# Designing a minibinder for an OmpR/PhoB-type domain

The target is a bacterial OmpR/PhoB-type domain-containing protein.

Target sequence: MSQLVTRQGKKITLKPREYELLEYLMRHAGQVVTRTMLLEDVWDFHFDPQTSVVESHISRLRSKIDRGFPVELLATIRGAGYRLGGD

Starting minibinder sequence: QSVESRIRQIIIKMHNASENSSIETAIKEFNILSSKLAELAKKYPKHRKLAESSIRFLGRLLQEALDAANDD

Folding the sequences together gives this model.
Amino acid sequence: MSQLVTRQGKKITLKPREYELLEYLMRHAGQVVTRTMLLEDVWDFHFDPQTSVVESHISRLRSKIDRGFPVELLATIRGAGYRLGGD
Amino acid sequence: QSVESRIRQIIIKMHNASENSSIETAIKEFNILSSKLAELAKKYPKHRKLAESSIRFLGRLLQEALDAANDD
């Protein structure tokens, strides 16, 4: 079931896994979250599948929450992971 | 080819189906691939937990495909 979130008054509809991903990132706002942390804590999977599952979901989430806004909230920290908010 | 490598190949195939195929195809692939993981769990006791957790992971990928299909 899709979930509704709001950014600066604009309604954004997220699929269940996208919402869970955003919620996790918000709990760690300003912190770099690694690919392994996401697999373990969002997918409950403690084995590296060496696939683009995480990357695909990050890409879809970024396109929904940052599209049409001048400030990108969801950053890729090359070689380390992802960060929501902060500097 | 290691059991872990075989499991990774199964996951890659399911991820591709969940992203790039019709929901009917994703369900079909899930049934086929989860059965292969169940066989690996029986044949290789050392990898049973990994194979079983991988079946649950495939289920999560299928659920995402189902959610996308029901979003119209």

The structures and binding effects described here come from model predictions, so experiments might tell a different story.

## Helix 1 and its neighbour on helix 3

Q: What does Arg8→Asp do in the binder's first helix?

A: It is predicted to be strongly deleterious. Arg8 lies against target Phe47, Pro49 and Gln50 and hydrogen-bonds to the backbone of Asp48, whereas the mutant cannot be placed reliably. Short, negative aspartate cannot donate that bond and may also be repelled by Asp48.

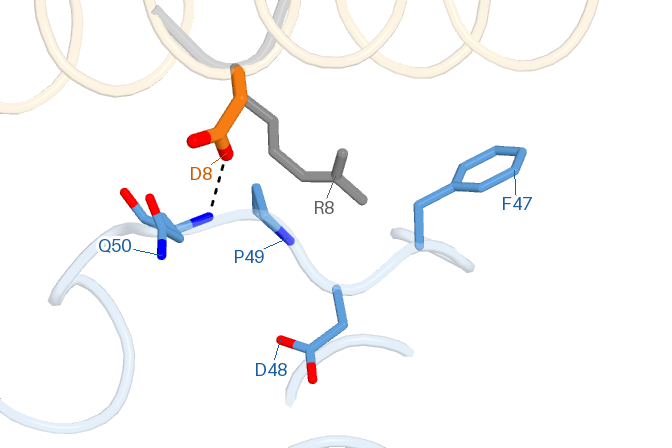
Arg8→Asp, with the old side chain in gray, the new one in orange, and target Phe47, Asp48, Pro49 and Gln50 in blue. Only one of the repeated predictions is pictured each time, with dashes for its possible hydrogen bonds; some don't hold up in repeat predictions, and the text doesn't count them.

Q: How does an aromatic ring fare there, with Arg8→Tyr?

A: Predicted affinity decreases. Again, no dependable binding arrangement emerges. Tyrosine offers plenty of surface, but its rigid ring probably cannot follow the target loop and reach the backbone as flexible arginine does.

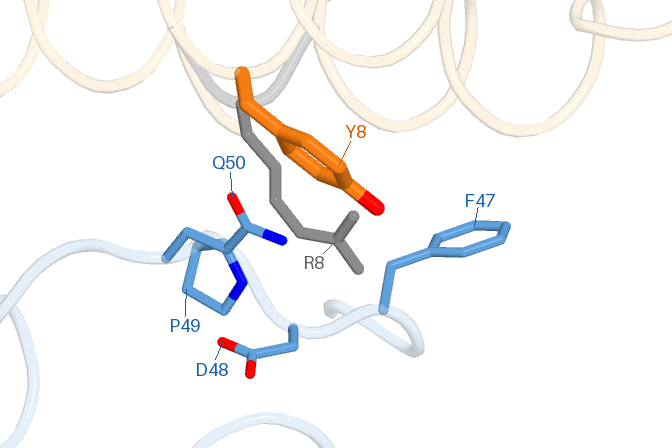
Arg8→Tyr beside target Phe47, Asp48, Pro49 and Gln50.

Q: What about His15→Met, further along the same helix?

A: This mutation is predicted to weaken binding. His15 rests against target Ser52 and Val53, and with methionine the binder's placement becomes uncertain. A compact, polar ring may suit this partly polar patch better than a flexible hydrophobic chain.

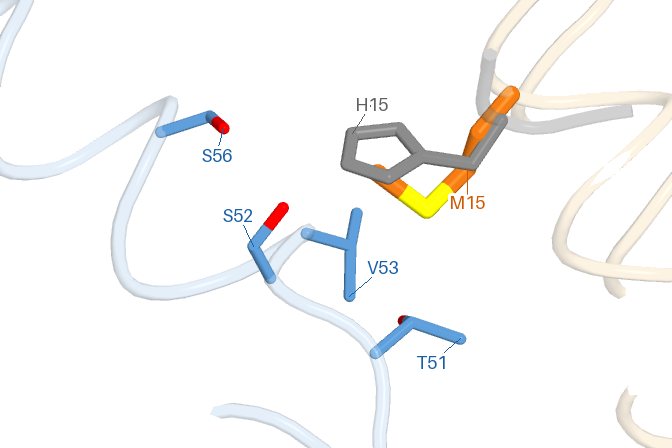
His15→Met with target Thr51, Ser52, Val53 and Ser56.

Q: On helix 3, what follows from Phe57→Ala?

A: The change is predicted to be neutral, and it is not kept. Binder Phe57 touches target Trp43, Phe45 and Val53. Alanine makes no lasting contact, and the binder sits differently. The contacts do not explain why losing the ring costs so little.

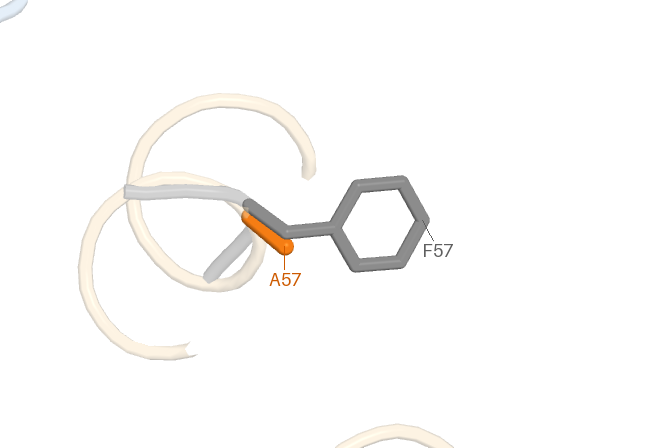
Phe57→Ala, with the old binder overlaid on the new pose and no target residue near enough to draw.

Q: Back at position 8, what is the effect of Arg8→Ser?

A: It is predicted to be deleterious. Of arginine's partners, serine reaches only target Pro49, and the backbone hydrogen bond is gone. The distant salt bridge from binder Asp71 to target Lys15 also disappears, suggesting that the effect spreads beyond the mutated site.

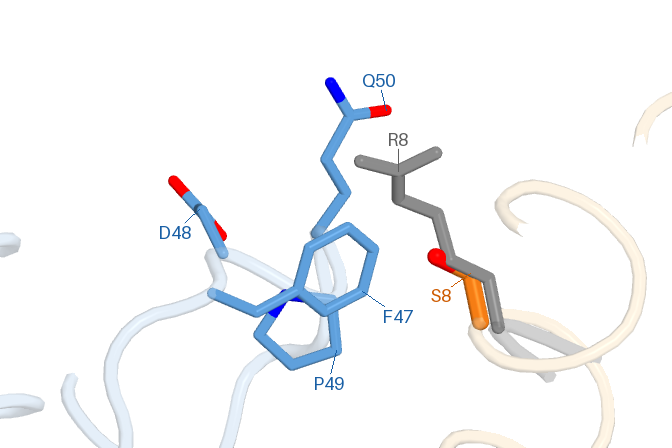
Arg8→Ser alongside target Phe47, Asp48, Pro49 and Gln50.

Q: And Arg8→Ala?

A: Alanine is predicted to weaken binding. It has no consistent partner on the target, and the binder adopts another pose. As with the other replacements, the likely problem is losing arginine's combination of reach and hydrogen bonding. The starting design remains the current lead.

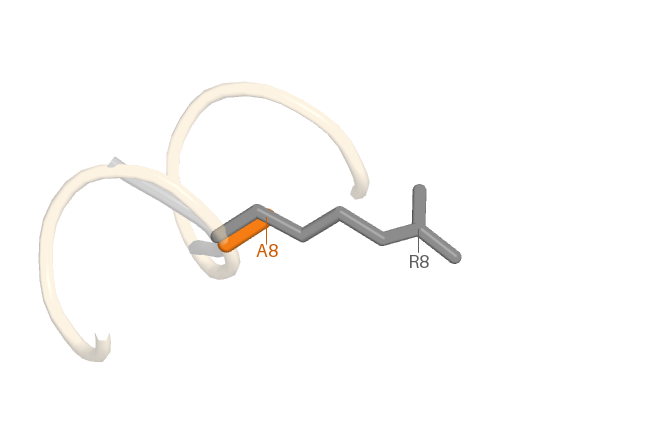
Arg8→Ala, with the old binder laid onto the new pose and no target residue within drawing distance.

Q: One helical turn away, how does Ile12→Ala compare?

A: Predicted affinity increases, and this mutant becomes the current lead. Ile12 presses against target Thr51, which alanine only grazes. Reduced contact does not itself explain the gain. Perhaps the branched side chain crowds the loop, or alanine's strong helical preference steadies the binder. Ala12 is carried forward.

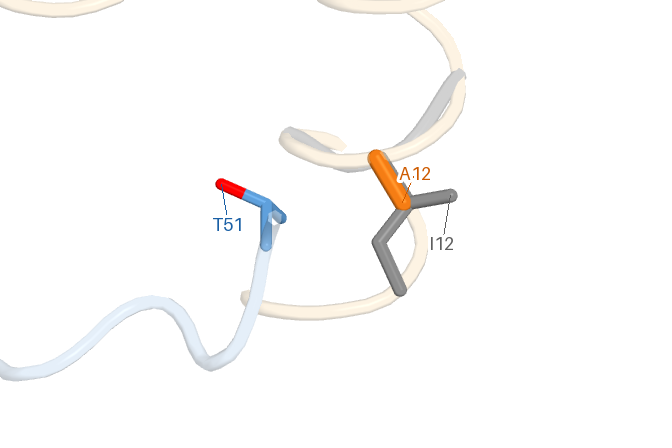
Ile12→Ala next to target Thr51.

## The C-terminal tail

Q: What happens with Asp72→Met at the binder's tip?

A: The mutation is predicted to be deleterious. In the current lead, Asp72 forms a salt bridge with target Lys15. The mutant binds in a different pose, with Met72 against target His57 and its backbone hydrogen-bonded to target Arg60. These new contacts apparently do not make up for the original arrangement.

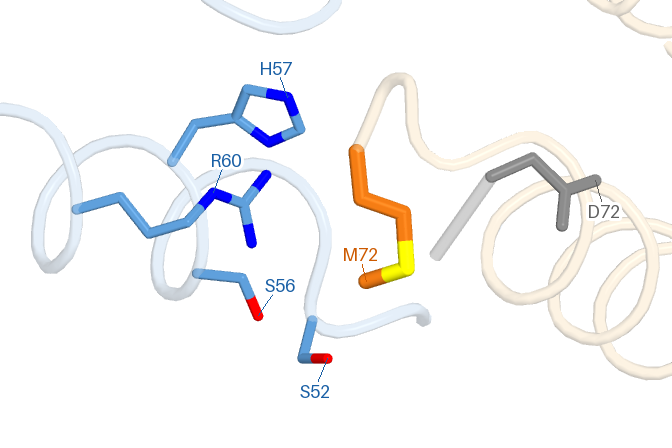
Asp72→Met, with the old binder overlaid on the new pose, near target Ser52, Ser56, His57 and Arg60.

Q: How does the neighbouring position respond to Asp71→Leu?

A: Predicted affinity falls. Asp71 hydrogen-bonds to target Ser2 and lies against Lys15, while leucine holds no stable contact and the binder shifts. Its hydrocarbon side chain cannot accept a hydrogen bond, which plausibly makes it a poor match for this polar patch.

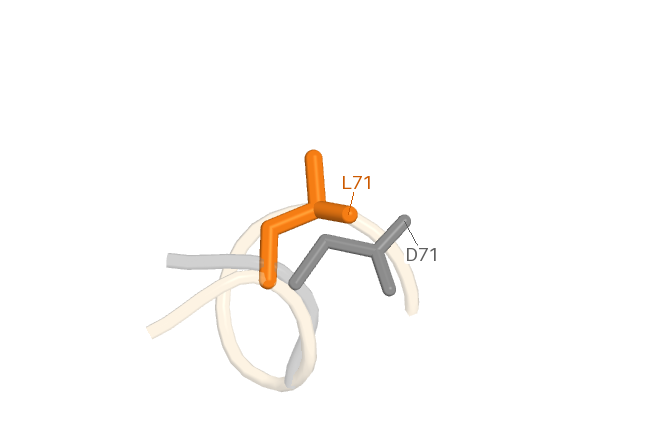
Asp71→Leu, with the old binder superimposed on the new pose and no target residue close enough to show.

## Helix 1 along the target loop

Q: What does Ile11→Ser change?

A: It is predicted to weaken binding. Binder Ile11 nestles against target Phe45 and Pro49, both nonpolar rings. Serine loses these contacts and the pose changes, probably because it is too small and polar to cover that surface.

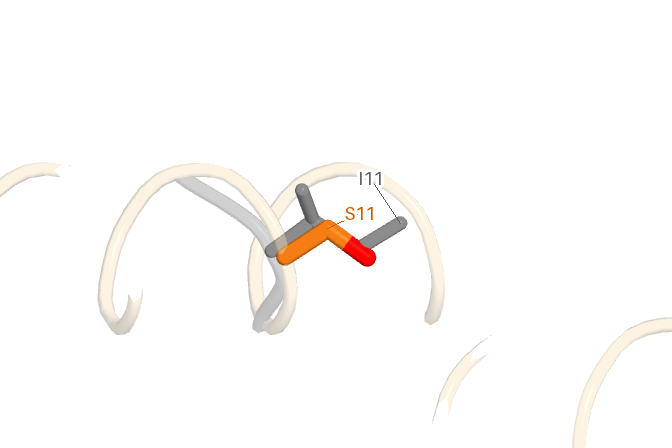
Ile11→Ser, with the old binder laid over the new pose and no target residue in drawing range.

Q: Near the start of the helix, what comes of Glu4→Val?

A: The predicted effect is deleterious. Glu4 leans on target Phe47, whereas valine finds no regular partner and the binder is repositioned. Charged residues can pack through their methylene groups, and valine, although more hydrophobic, may simply lack the reach.

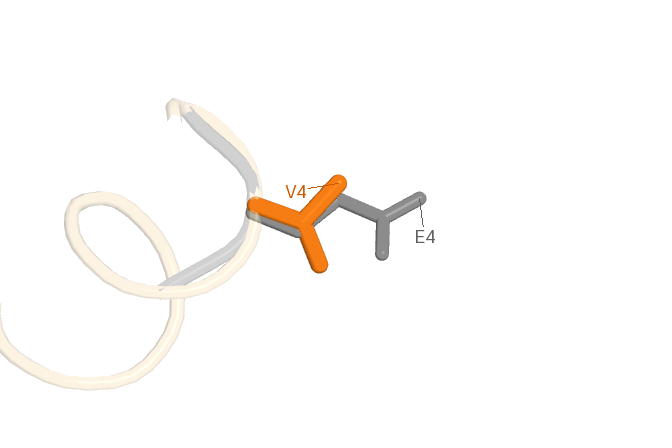
Glu4→Val, with the old binder aligned to the new pose and target residues too distant to draw.

Q: How does Arg8→Ala behave now that Ala12 is present?

A: Predicted affinity decreases sharply. This time Ala8 touches target Phe47 and Pro49, but it lacks the Gln50 contact and the hydrogen bond to the Asp48 backbone. Partial packing appears to be no substitute for arginine's full set of interactions, in keeping with the serine mutant.

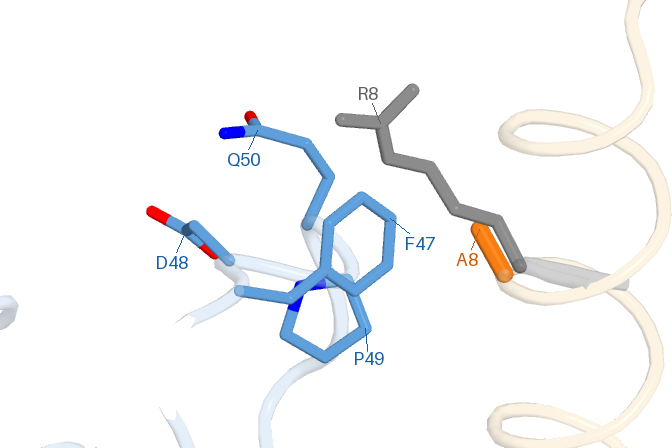
Arg8→Ala with target Phe47, Asp48, Pro49 and Gln50.

Q: What if position 15 takes an amide, with His15→Asn?

A: Binding is predicted to weaken. Histidine's contacts with target Ser52 and Val53 vanish, and the binder settles differently. Since both polar asparagine and nonpolar methionine fall short, the ring's shape may matter more than polarity alone.

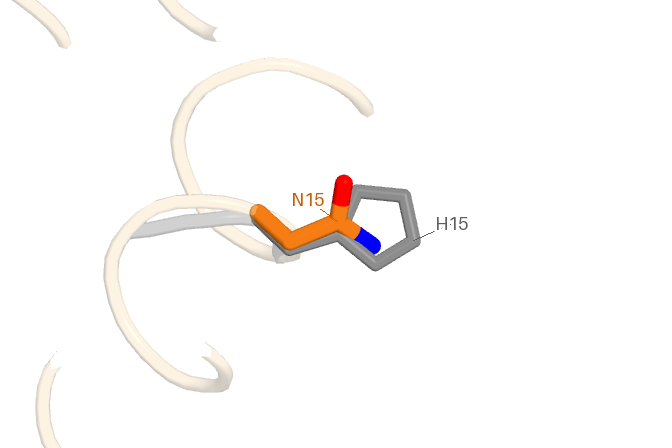
His15→Asn, with the old binder overlaid on the new pose and no target residue near enough to include.

## Helix 3 and the target's aromatic patch

Q: What is the result of Arg60→Tyr in the binder?

A: It is predicted to be beneficial. Binder Arg60 touches target Trp43, hydrogen-bonds to its backbone and forms a salt bridge with Asp44, but it also sits near the positive charge of target Arg17. Tyrosine gives up both polar bonds and lies against Arg17 and Trp43. Replacing charge repulsion with ring packing probably outweighs the loss. Tyr60 joins Ala12 in the current lead.

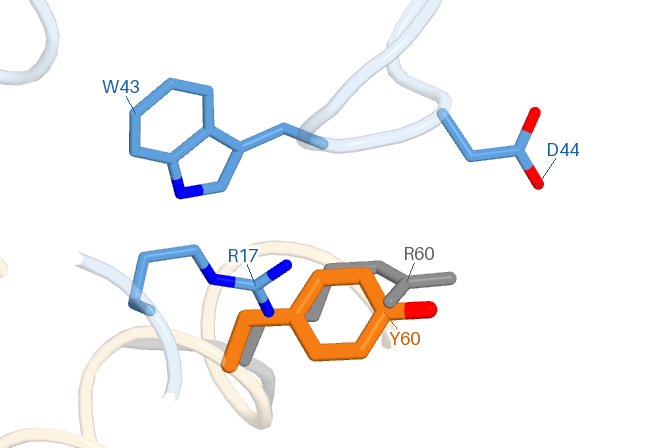
Binder Arg60→Tyr among target Arg17, Trp43 and Asp44.

Q: How does Leu50→Met, an exchange of hydrophobic residues, turn out?

A: It is predicted to weaken binding greatly. Both side chains touch target Phe47, and binder Ser53 gains a contact with that ring, but binder Glu4 and Arg8 lose theirs. Leucine may help hold Phe47 where both helices can reach it, so keeping the local contact is not enough.

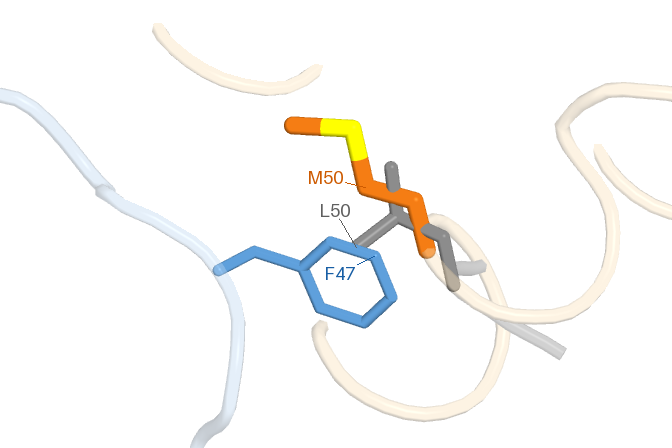
Leu50→Met beside target Phe47.

Q: What does Arg56→Met do?

A: Predicted affinity decreases. Binder Arg56 forms a salt bridge with target Asp44, and uncharged methionine makes no persistent contact in its place. With binder position 60 no longer pairing with Asp44, this positive charge may be especially useful.

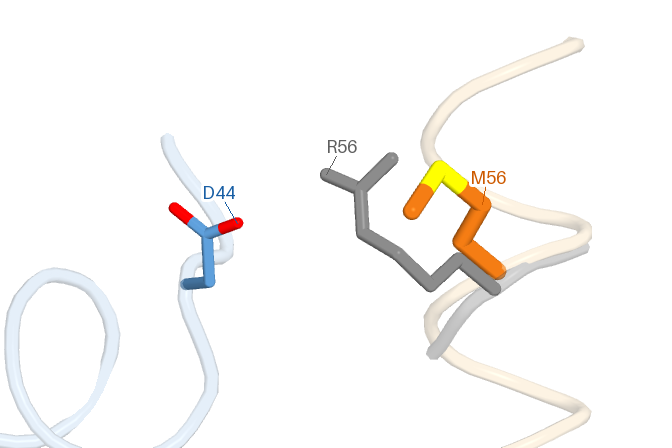
Arg56→Met near target Asp44.

Q: What is the effect of removing a hydroxyl through Ser53→Ala?

A: Predicted affinity is essentially unchanged. Either binder residue sits against target Phe45, suggesting that the hydroxyl adds little to this contact. The current lead keeps serine.

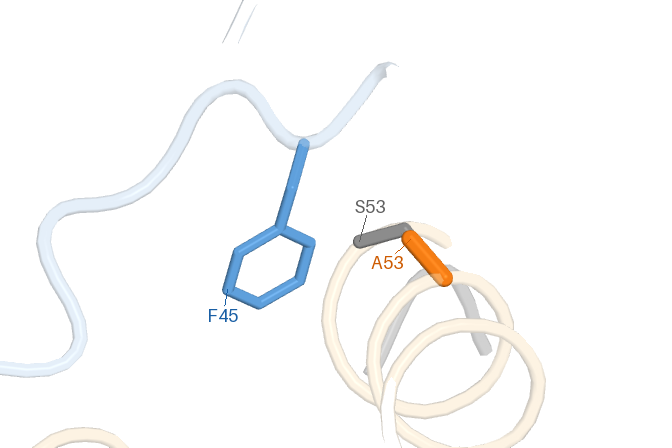
Ser53→Ala next to target Phe45.

Q: How does the binder respond to Phe57→Leu?

A: The mutation is predicted to be strongly deleterious. In the current lead, Phe57 spans target Leu39, Trp43, Phe45 and Val53, while leucine reaches only Trp43 and Phe45. Binder Ser54 also loses its contact with Phe45, and binder Glu64 its hydrogen bond to Trp43, although binder His15 gains one to target Ser56.

The ring seems to support the surrounding contacts in this pose. Size alone cannot be the explanation, since alanine is predicted to be neutral in the starting design, but that mutant has a different background and binds in a different way.

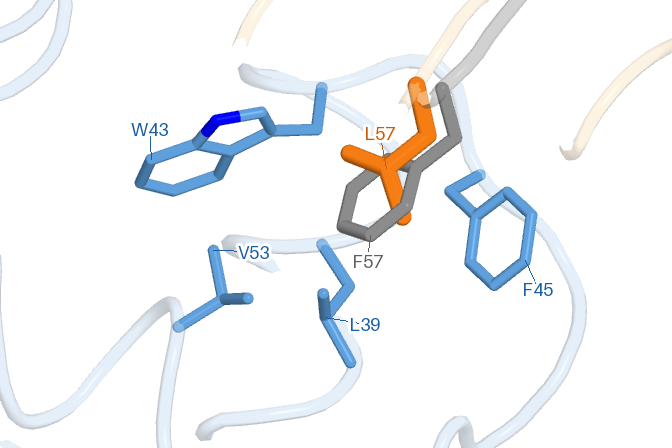
Phe57→Leu with target Leu39, Trp43, Phe45 and Val53.

## The whole interface

The best design overall carries Ile12→Ala and Arg60→Tyr. Its interface is modelled with confidence, and it is predicted to bind far better than the starting design.

Final sequence: QSVESRIRQIIAKMHNASENSSIETAIKEFNILSSKLAELAKKYPKHRKLAESSIRFLGYLLQEALDAANDD

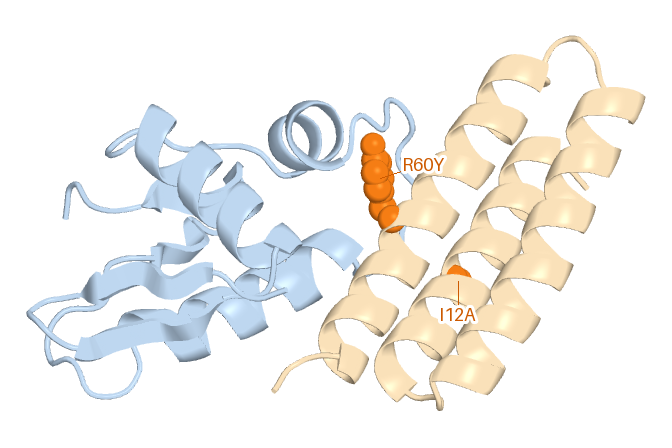
The final complex, with the target in pale blue, the binder in pale orange, and the side chains changed by Ile12→Ala and Arg60→Tyr as orange spheres.

On binder helix 1, the predictions favor side chains that fit closely along the target stretch from Phe45 to Val53. That means the reach of Glu4, the packing and backbone hydrogen bond of Arg8, the hydrophobic bulk of Ile11 and the ring of His15. At position 12, facing target Thr51, small alanine is preferred to isoleucine.

On helix 3, they favor Leu50 against target Phe47, Phe57 in the hydrophobic patch around target Trp43, and an uncharged tyrosine ring at position 60 beside target Arg17. Position 53 accepts serine or alanine. Complementary charges surround this core: binder Arg56 pairs with target Asp44, and the binder's acidic tail meets target Lys15. Binder Glu19 and Glu64 also pair with target Arg60 and Arg17 respectively, though no mutant tests them.

The predictions argue against replacing Arg8, making the tail's aspartates hydrophobic, or keeping a positive side chain at position 60. They also counsel care with mild-looking hydrophobic swaps at positions 50 and 57, where a new side chain can keep touching the target while other binder residues lose their hold.